Researcher: The target is the XisI protein from Nostocales: MDKLEKYRQIIVSIVEKHAKYKPSHGRIEALSICDQESDNYLLMDTGWDKTGRVHAVVFHVRIIDSKIYIEWDGTERGITTHIGT

The starting nanobody, numbered sequentially rather than by an antibody scheme, is: QVQLQQSGGGLVQAGGSLRLSCAASGRTDSIYAIGWFRQAPGKEREFVGGIFRVTRVTTYADSVRGRFTISRDDAKATVYLQMNSLKPEDTAVYYCATADPNTFGFGDEPDLIWGQGTQVTVSS

The predicted pose of the binder on its target:
Amino acid sequence: MDKLEKYRQIIVSIVEKHAKYKPSHGRIEALSICDQESDNYLLMDTGWDKTGRVHAVVFHVRIIDSKIYIEWDGTERGITTHIGT
Amino acid sequence: QVQLQQSGGGLVQAGGSLRLSCAASGRTDSIYAIGWFRQAPGKEREFVGGIFRVTRVTTYADSVRGRFTISRDDAKATVYLQMNSLKPEDTAVYYCATADPNTFGFGDEPDLIWGQGTQVTVSS
Repeated sequence: MDKLEKYRQIIVSIVEKHAKYKPSHGRIEALSICDQESDNYLLMDTGWDKTGRVHAVVFHVRIIDSKIYIEWDGTERGITTHIGT
Repeated sequence: QVQLQQSGGGLVQAGGSLRLSCAASGRTDSIYAIGWFRQAPGKEREFVGGIFRVTRVTTYADSVRGRFTISRDDAKATVYLQMNSLKPEDTAVYYCATADPNTFGFGDEPDLIWGQGTQVTVSS
């Protein structure tokens, strides 16, 4: 398995684990978007809470020219430590 | 603890099809992905493909892309490898394996939990 495919699997694993372990509150759901053709990997919160519509990116990772870019990371601990493994 | 029980496999003519099954039991709620590997005699074990539980992402090695398809049945806790257009080069022992919460994908093979193996033989 080449290194780029390993990185893709690591990134999908990060999305998978965050989607699985994310606490549910009210009508907010975790939405995972993994597009291997464009190498865009997102986790989003979508739904409704007391203040109205929730529609926010939790994190967004891309692969461009075999390099990993963290476009957004709104997690408390950050996701960079998982990518370096 | 998690156990993986494999079934399917056997002898098939080139161009034929087989479906392998990998049934998970035990603490299956800890499983976030199941993958398939194969090992031909005298060769290193290689990744074939995998499926992630929540995202439902599937991934395939280039050598099998377009010919093999991974699917799952959540009610049976079972993952399938549908192998079409089989070639003699696909002859190997096939293993399923789980990626548990302490792994990130299938690259950490020593830390995976493995099924018992199933022989697939493709004759000319």

Modeller: All the structures and binding outcomes here are computer predictions, not measurements.

Researcher: What does F to W at position 104, in the binder's CDR3, do?

Modeller: The modelled interface holds level, so the starting design remains the baseline. F104 lies against the target's helical residues I10, S13, I14, K17 and H82. Tryptophan keeps all but I10, so this partly hydrophobic patch seems to accept a larger ring without rewarding it.

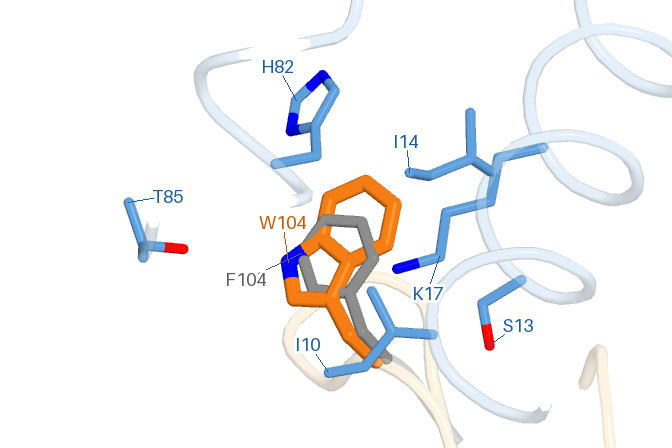
F to W at 104 beside target I10, S13, I14, K17 and H82, with the old side chain gray, the new one orange and the target blue. Dashes in these pictures mark polar contacts in a single prediction; a bond that most other predictions lack is treated as absent in the text.

Researcher: And V to S at position 57, in CDR2?

Modeller: The modelled interface deteriorates sharply, and no reliable pose emerges. Valine sits against the target's V12, C34 and Q36, between a helix and a strand. Serine is smaller and polar, and probably cannot replace that hydrophobic contact.

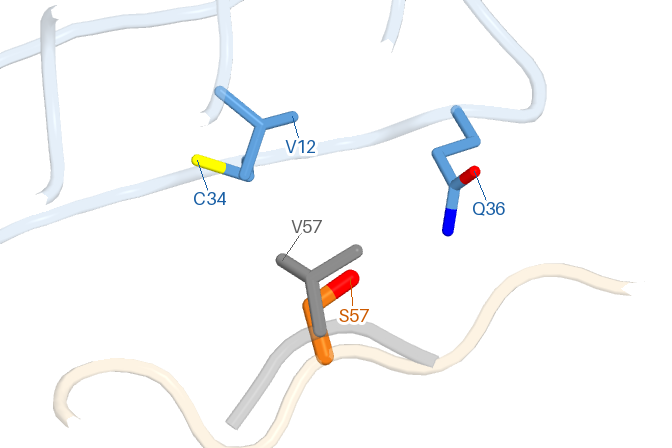
V to S at 57, laid onto the baseline pose, near target V12, C34 and Q36.

Researcher: What about P to D at position 110, in CDR3?

Modeller: That improves the modelled interface and becomes the baseline. Neither residue touches the target consistently. Elsewhere, the binder's F52 trades target S13 for Q9, and its T55 reaches target V12. The contacts don't explain the gain, though loop flexibility or charge might.

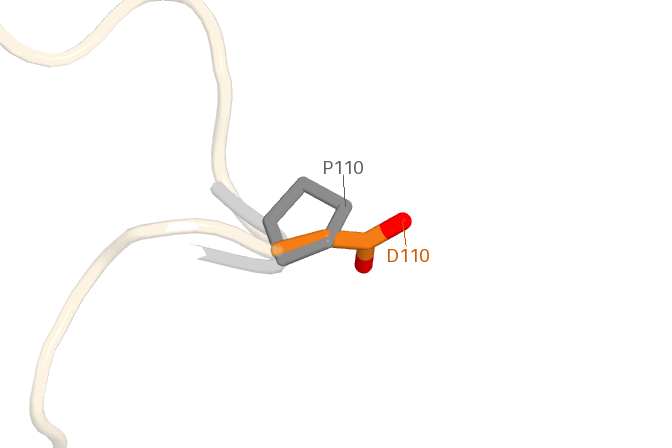
P to D at 110, with no target residue close enough to draw.

Researcher: Suppose we combine Y to E at position 32, T to N at 55 and G to V at 105.

Modeller: The modelled interface deteriorates badly, with no dependable pose. In the baseline, CDR1's Y32 covers target S13, E16 and K17, and G105's backbone bonds to S13. T55 hydrogen-bonds to target E16 while touching V12, V15 and C34. Asparagine lacks threonine's methyl group, and glutamate could repel E16, but no single change can be blamed.

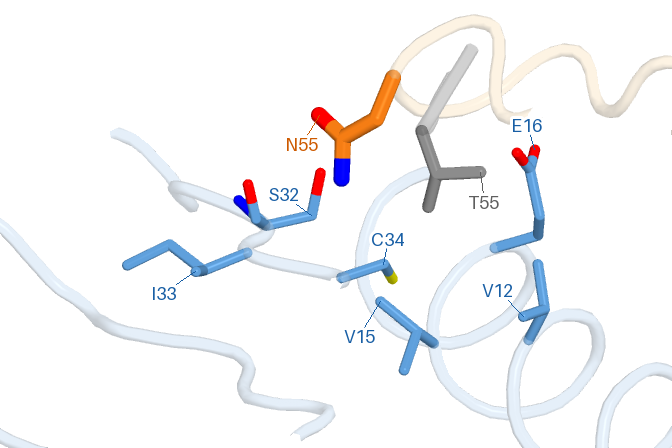
T to N at 55, laid onto the baseline pose, near target V12, V15, E16 and C34.

Researcher: How about V to H at position 54, T to W at 59 and F to N at 106?

Modeller: Again the modelled interface deteriorates greatly, and the binder's placement is uncertain. The original residues hydrogen-bond to the target: V54's backbone to E16, T59 to E5, and F106's backbone to Q9. Tryptophan removes the hydroxyl at 59 and adds much bulk, though either other change could be responsible.

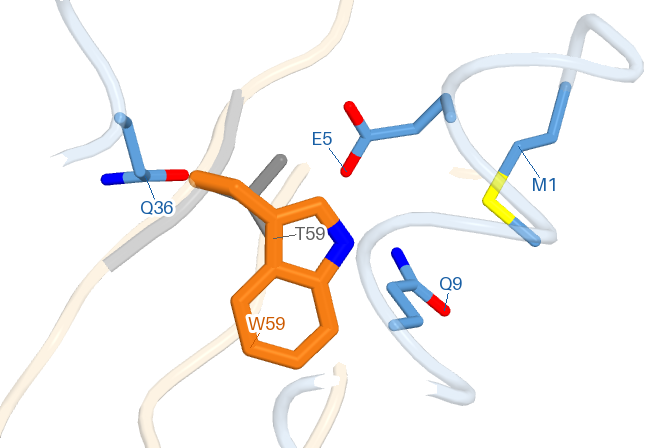
T to W at 59, laid onto the baseline pose, near target M1, E5, Q9 and Q36.

Researcher: Take Y to N at position 32, N to S at 102 and G to F at 105.

Modeller: The modelled interface is about as good as before, and the baseline stays. The pose shifts. N32 exchanges tyrosine's packing for a hydrogen bond to target K20, and S102 loses a faint contact with K17. F105 gives up the backbone bond to S13 but rests on the target's K6, Q9 and I10. Gains and losses may cancel.

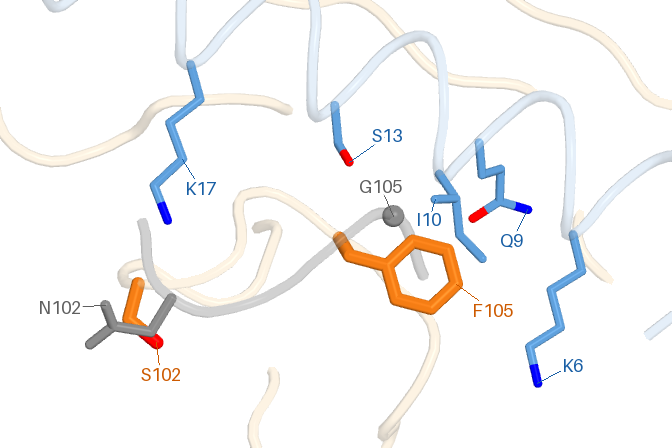
G to F at 105 and N to S at 102, near target K6, Q9, I10, S13 and K17.

Researcher: What comes of Y to L at position 32, T to S at 103 and F to Y at 104?

Modeller: A large deterioration of the modelled interface, without a trustworthy pose. Leucine removes the ring over target S13, E16 and K17. Serine may loosen the loop where T103's backbone bonds to K17, and tyrosine brings a hydroxyl to the patch around I10 and I14. Their effects can't be separated here.

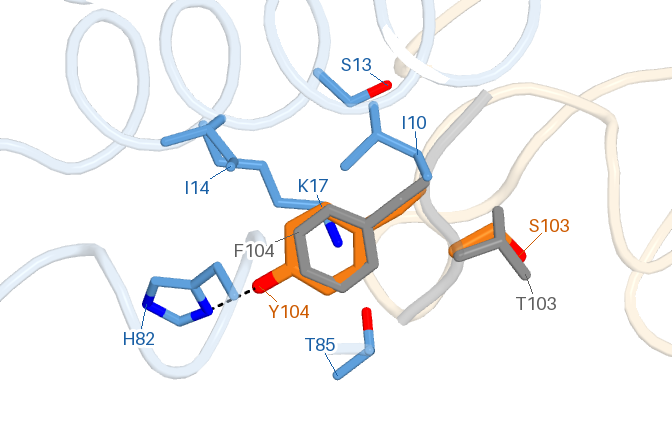
F to Y at 104 and T to S at 103, near target I10, S13, I14, K17 and H82.

Researcher: And R to I at position 53, in CDR2?

Modeller: The modelled interface improves, so I53 joins D110 in the baseline. Arginine puts a positive charge near the target's positive K20. Isoleucine keeps the backbone hydrogen bond to target E16 and adds no contact of its own, so relief of that repulsion is the likely benefit.

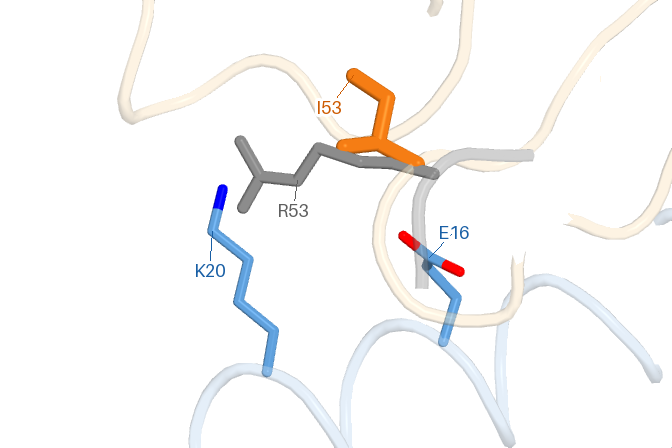
R to I at 53, beside target E16 and K20.

Researcher: What does F to W at position 104 do on this baseline?

Modeller: It leaves the modelled interface essentially unchanged, so phenylalanine stays. This time tryptophan keeps target I10 and loses I14, while the binder's Y32 gains a hydrogen bond to S13. The larger ring apparently fits without covering the patch any better.

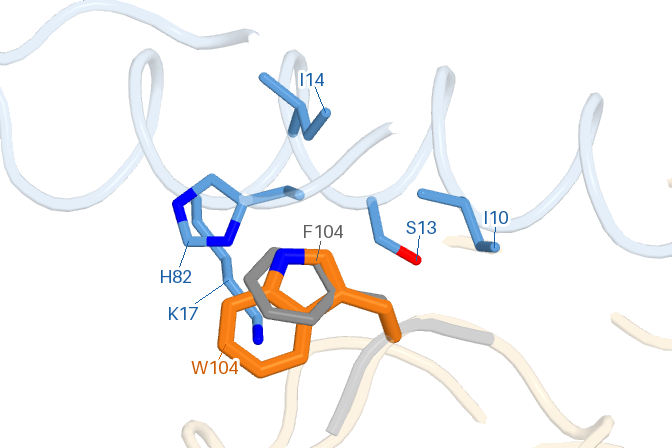
F to W at 104, among target I10, S13, I14, K17 and H82.

Researcher: Consider F to S at position 52, T to Q at 55 and F to S at 104.

Modeller: The modelled interface deteriorates severely, and no convincing pose remains. F52 lies along the target helix at Q9, V12, S13 and E16, and F104 covers the I10 and I14 patch. Serines strip away both rings, while glutamine may be too long to reproduce T55's bond to target E16. Any of these could contribute.

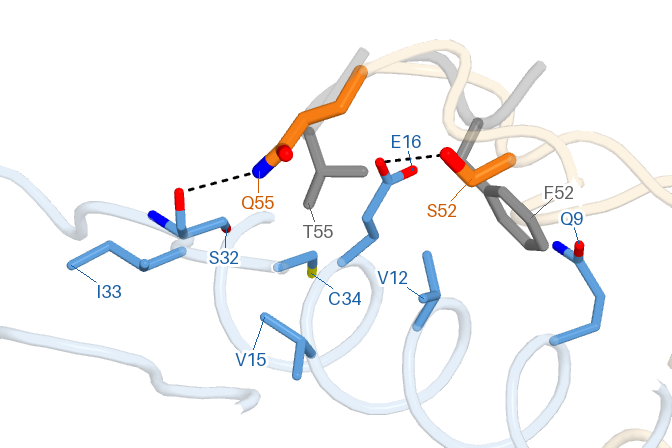
T to Q at 55 and F to S at 52, near target Q9, V12, V15, E16 and C34.

Researcher: What about F to N at position 106 alone?

Modeller: That is enough for the modelled interface to deteriorate sharply, leaving the pose unresolved. F106 bonds to target Q9 through its backbone, which asparagine could also do, so that contact doesn't explain the result. The ring may help hold CDR3 in shape.

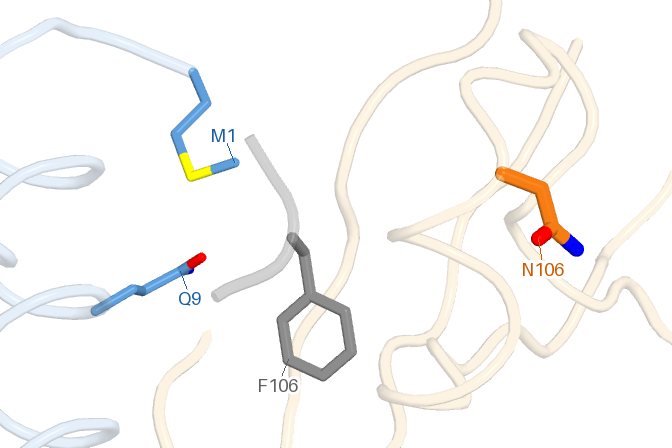
F to N at 106, laid onto the baseline pose, near target M1 and Q9.

Researcher: And Y to D at position 32?

Modeller: The modelled interface comes out about even, and tyrosine stays. Aspartate replaces the ring's packing with salt bridges to target K17 and K20, but sits near the negative E16. The binder also loses backbone bonds from D29 to K20 and from T58 to Q36. Those costs may offset the attraction.

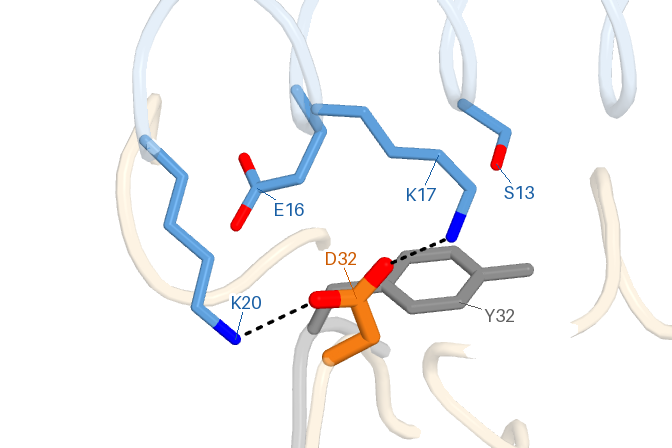
Y to D at 32, beside target S13, E16, K17 and K20.

Researcher: How does Y to M at position 32 compare?

Modeller: Here the modelled interface deteriorates greatly. Methionine only grazes target E16 and K17 and loses S13. It seems to offer neither tyrosine's broad contact nor the polar bonds that aspartate and asparagine make with the target's lysines.

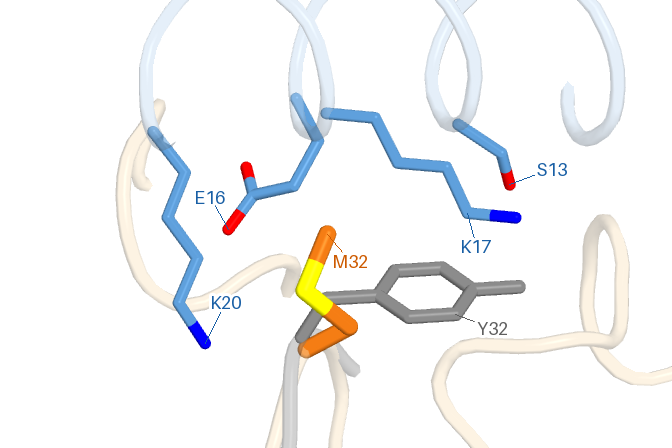
Y to M at 32, beside target S13, E16, K17 and K20.

Researcher: What happens with V to I at position 57?

Modeller: The modelled interface deteriorates by a wide margin. Isoleucine still touches target V12 and C34, but the surrounding contacts rearrange: the binder's F52 loses Q9, T55 loses V15 and D29 loses its bond to K20, while others form. Together with the serine result, this suggests a snug site that suits valine's size as well as its hydrophobicity.

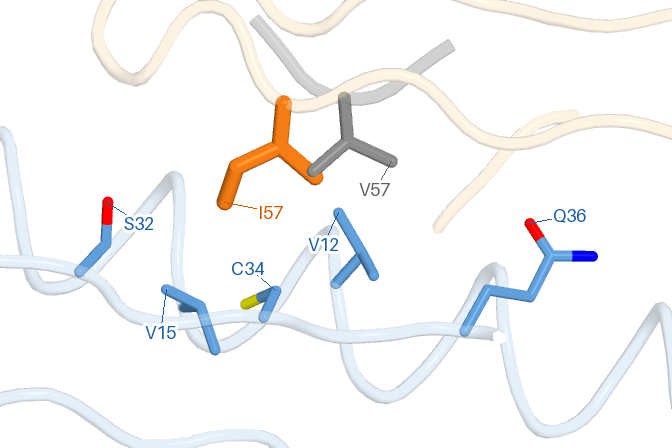
V to I at 57, near target V12, V15, C34 and Q36.

Researcher: Now take Y to L at position 32, T to S at 103 and G to D at 107.

Modeller: There is a steep deterioration in the modelled interface, which the contacts don't explain. L32 still meets target S13, E16 and K17, S103 keeps the backbone bond to K17, and D107 adds a salt bridge to K6. Both variants containing L32 and S103 fare poorly, which casts suspicion on that pair without isolating either.

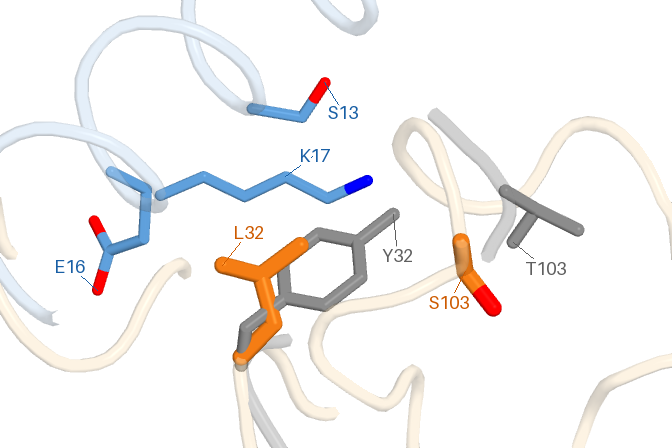
Y to L at 32 and T to S at 103, beside target S13, E16 and K17.

Researcher: And V to R at position 54, in CDR2?

Modeller: The modelled interface deteriorates. Arginine keeps the backbone bond to target E16 and adds hydrogen bonds to the backbone of E16 and A19. However, valine's contact with K20 disappears, as do the binder's D29 bond to K20 and T55 contact with V15. As at 53, positive charge may sit poorly near that lysine.

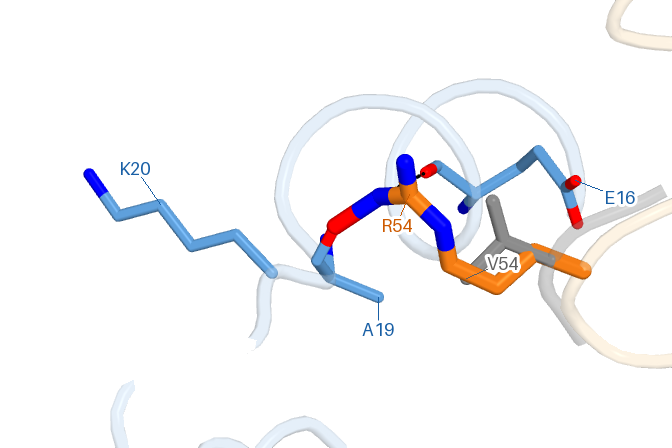
V to R at 54, beside target E16, A19 and K20.

Researcher: What about Y to D at position 32, P to T at 101 and G to A at 107?

Modeller: With these the modelled interface improves, and all three enter the baseline. D32 again forms salt bridges with target K17 and K20. T101 keeps proline's backbone bond to K17 and adds a hydrogen bond to Y21. A107 settles against K6 and I10, where glycine makes only glancing contact with the helix. Since D32 alone is neutral, the gain probably needs one or both CDR3 changes.

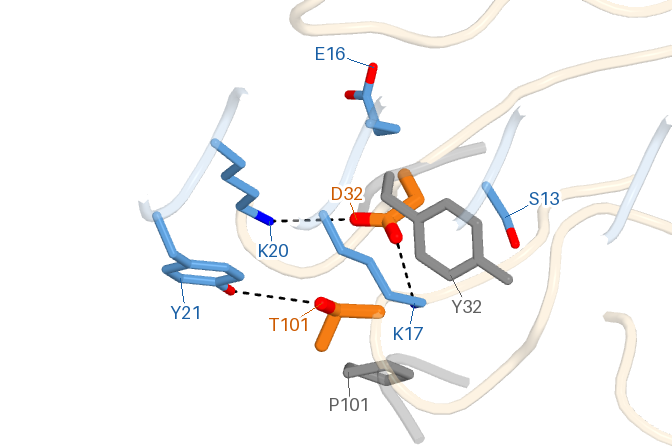
Y to D at 32 and P to T at 101, near target E16, K17, K20 and Y21.

Researcher: And G to P at position 105, in CDR3?

Modeller: The modelled interface deteriorates heavily, so glycine stays. Glycine only brushes target Q9 and S13. Proline presses on Q9, but the binder loses D32's salt bridge to K17, I53's backbone bond to E16 and T55's contact with V15. Phenylalanine is tolerated here in an earlier combination, so proline's rigid backbone is a likelier cause than bulk.

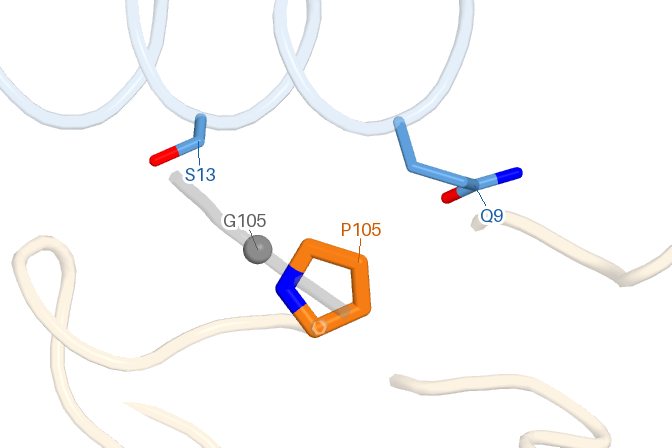
G to P at 105, beside target Q9 and S13.

Researcher: Which design is best overall?

Modeller: The one carrying D32, I53, T101, A107 and D110, whose modelled interface is confidently placed and greatly improved over the start: QVQLQQSGGGLVQAGGSLRLSCAASGRTDSIDAIGWFRQAPGKEREFVGGIFIVTRVTTYADSVRGRFTISRDDAKATVYLQMNSLKPEDTAVYYCATADTNTFGFADEDDLIWGQGTQVTVSS

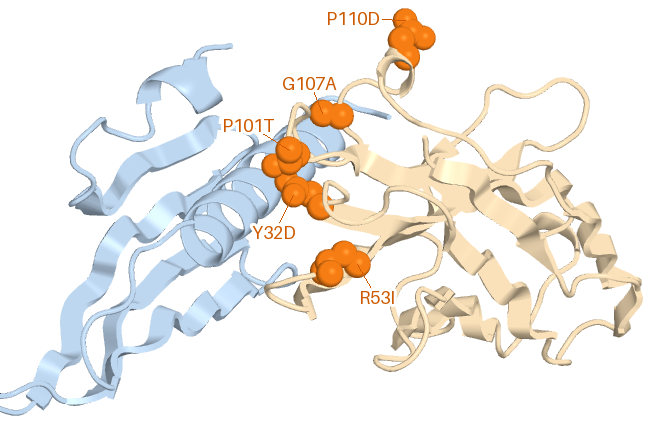
The final complex, with the target pale blue, the binder pale orange and the changed side chains as orange spheres.

Researcher: What does this target want from a binder?

Modeller: The predictions favor covering the target helix from K6 to Y21 with well-fitted side chains. In CDR2, that means the ring of F52 over target V12 and S13, valine at 57 against V12 and C34, and T55 joining the backbone of 53 and 54 in bonding to E16. In CDR3, they favor phenylalanine or tryptophan at 104 and phenylalanine at 106.

The target's K17 and K20 suit uncharged residues at binder 53 and 54, and either tyrosine or aspartate at 32. Aspartate does best alongside T101, which bonds to target Y21, and A107, which meets K6 and I10. D110 helps for unclear reasons. In the final model, framework residues D62 and R65 also form salt bridges with target R8 and E37, though no variant tests them.

The predictions argue against arginine at 53 or 54, serine or isoleucine at 57, methionine at 32, proline at 105 and asparagine at 106. An added contact is no guarantee of better predicted binding, especially when existing ones are lost.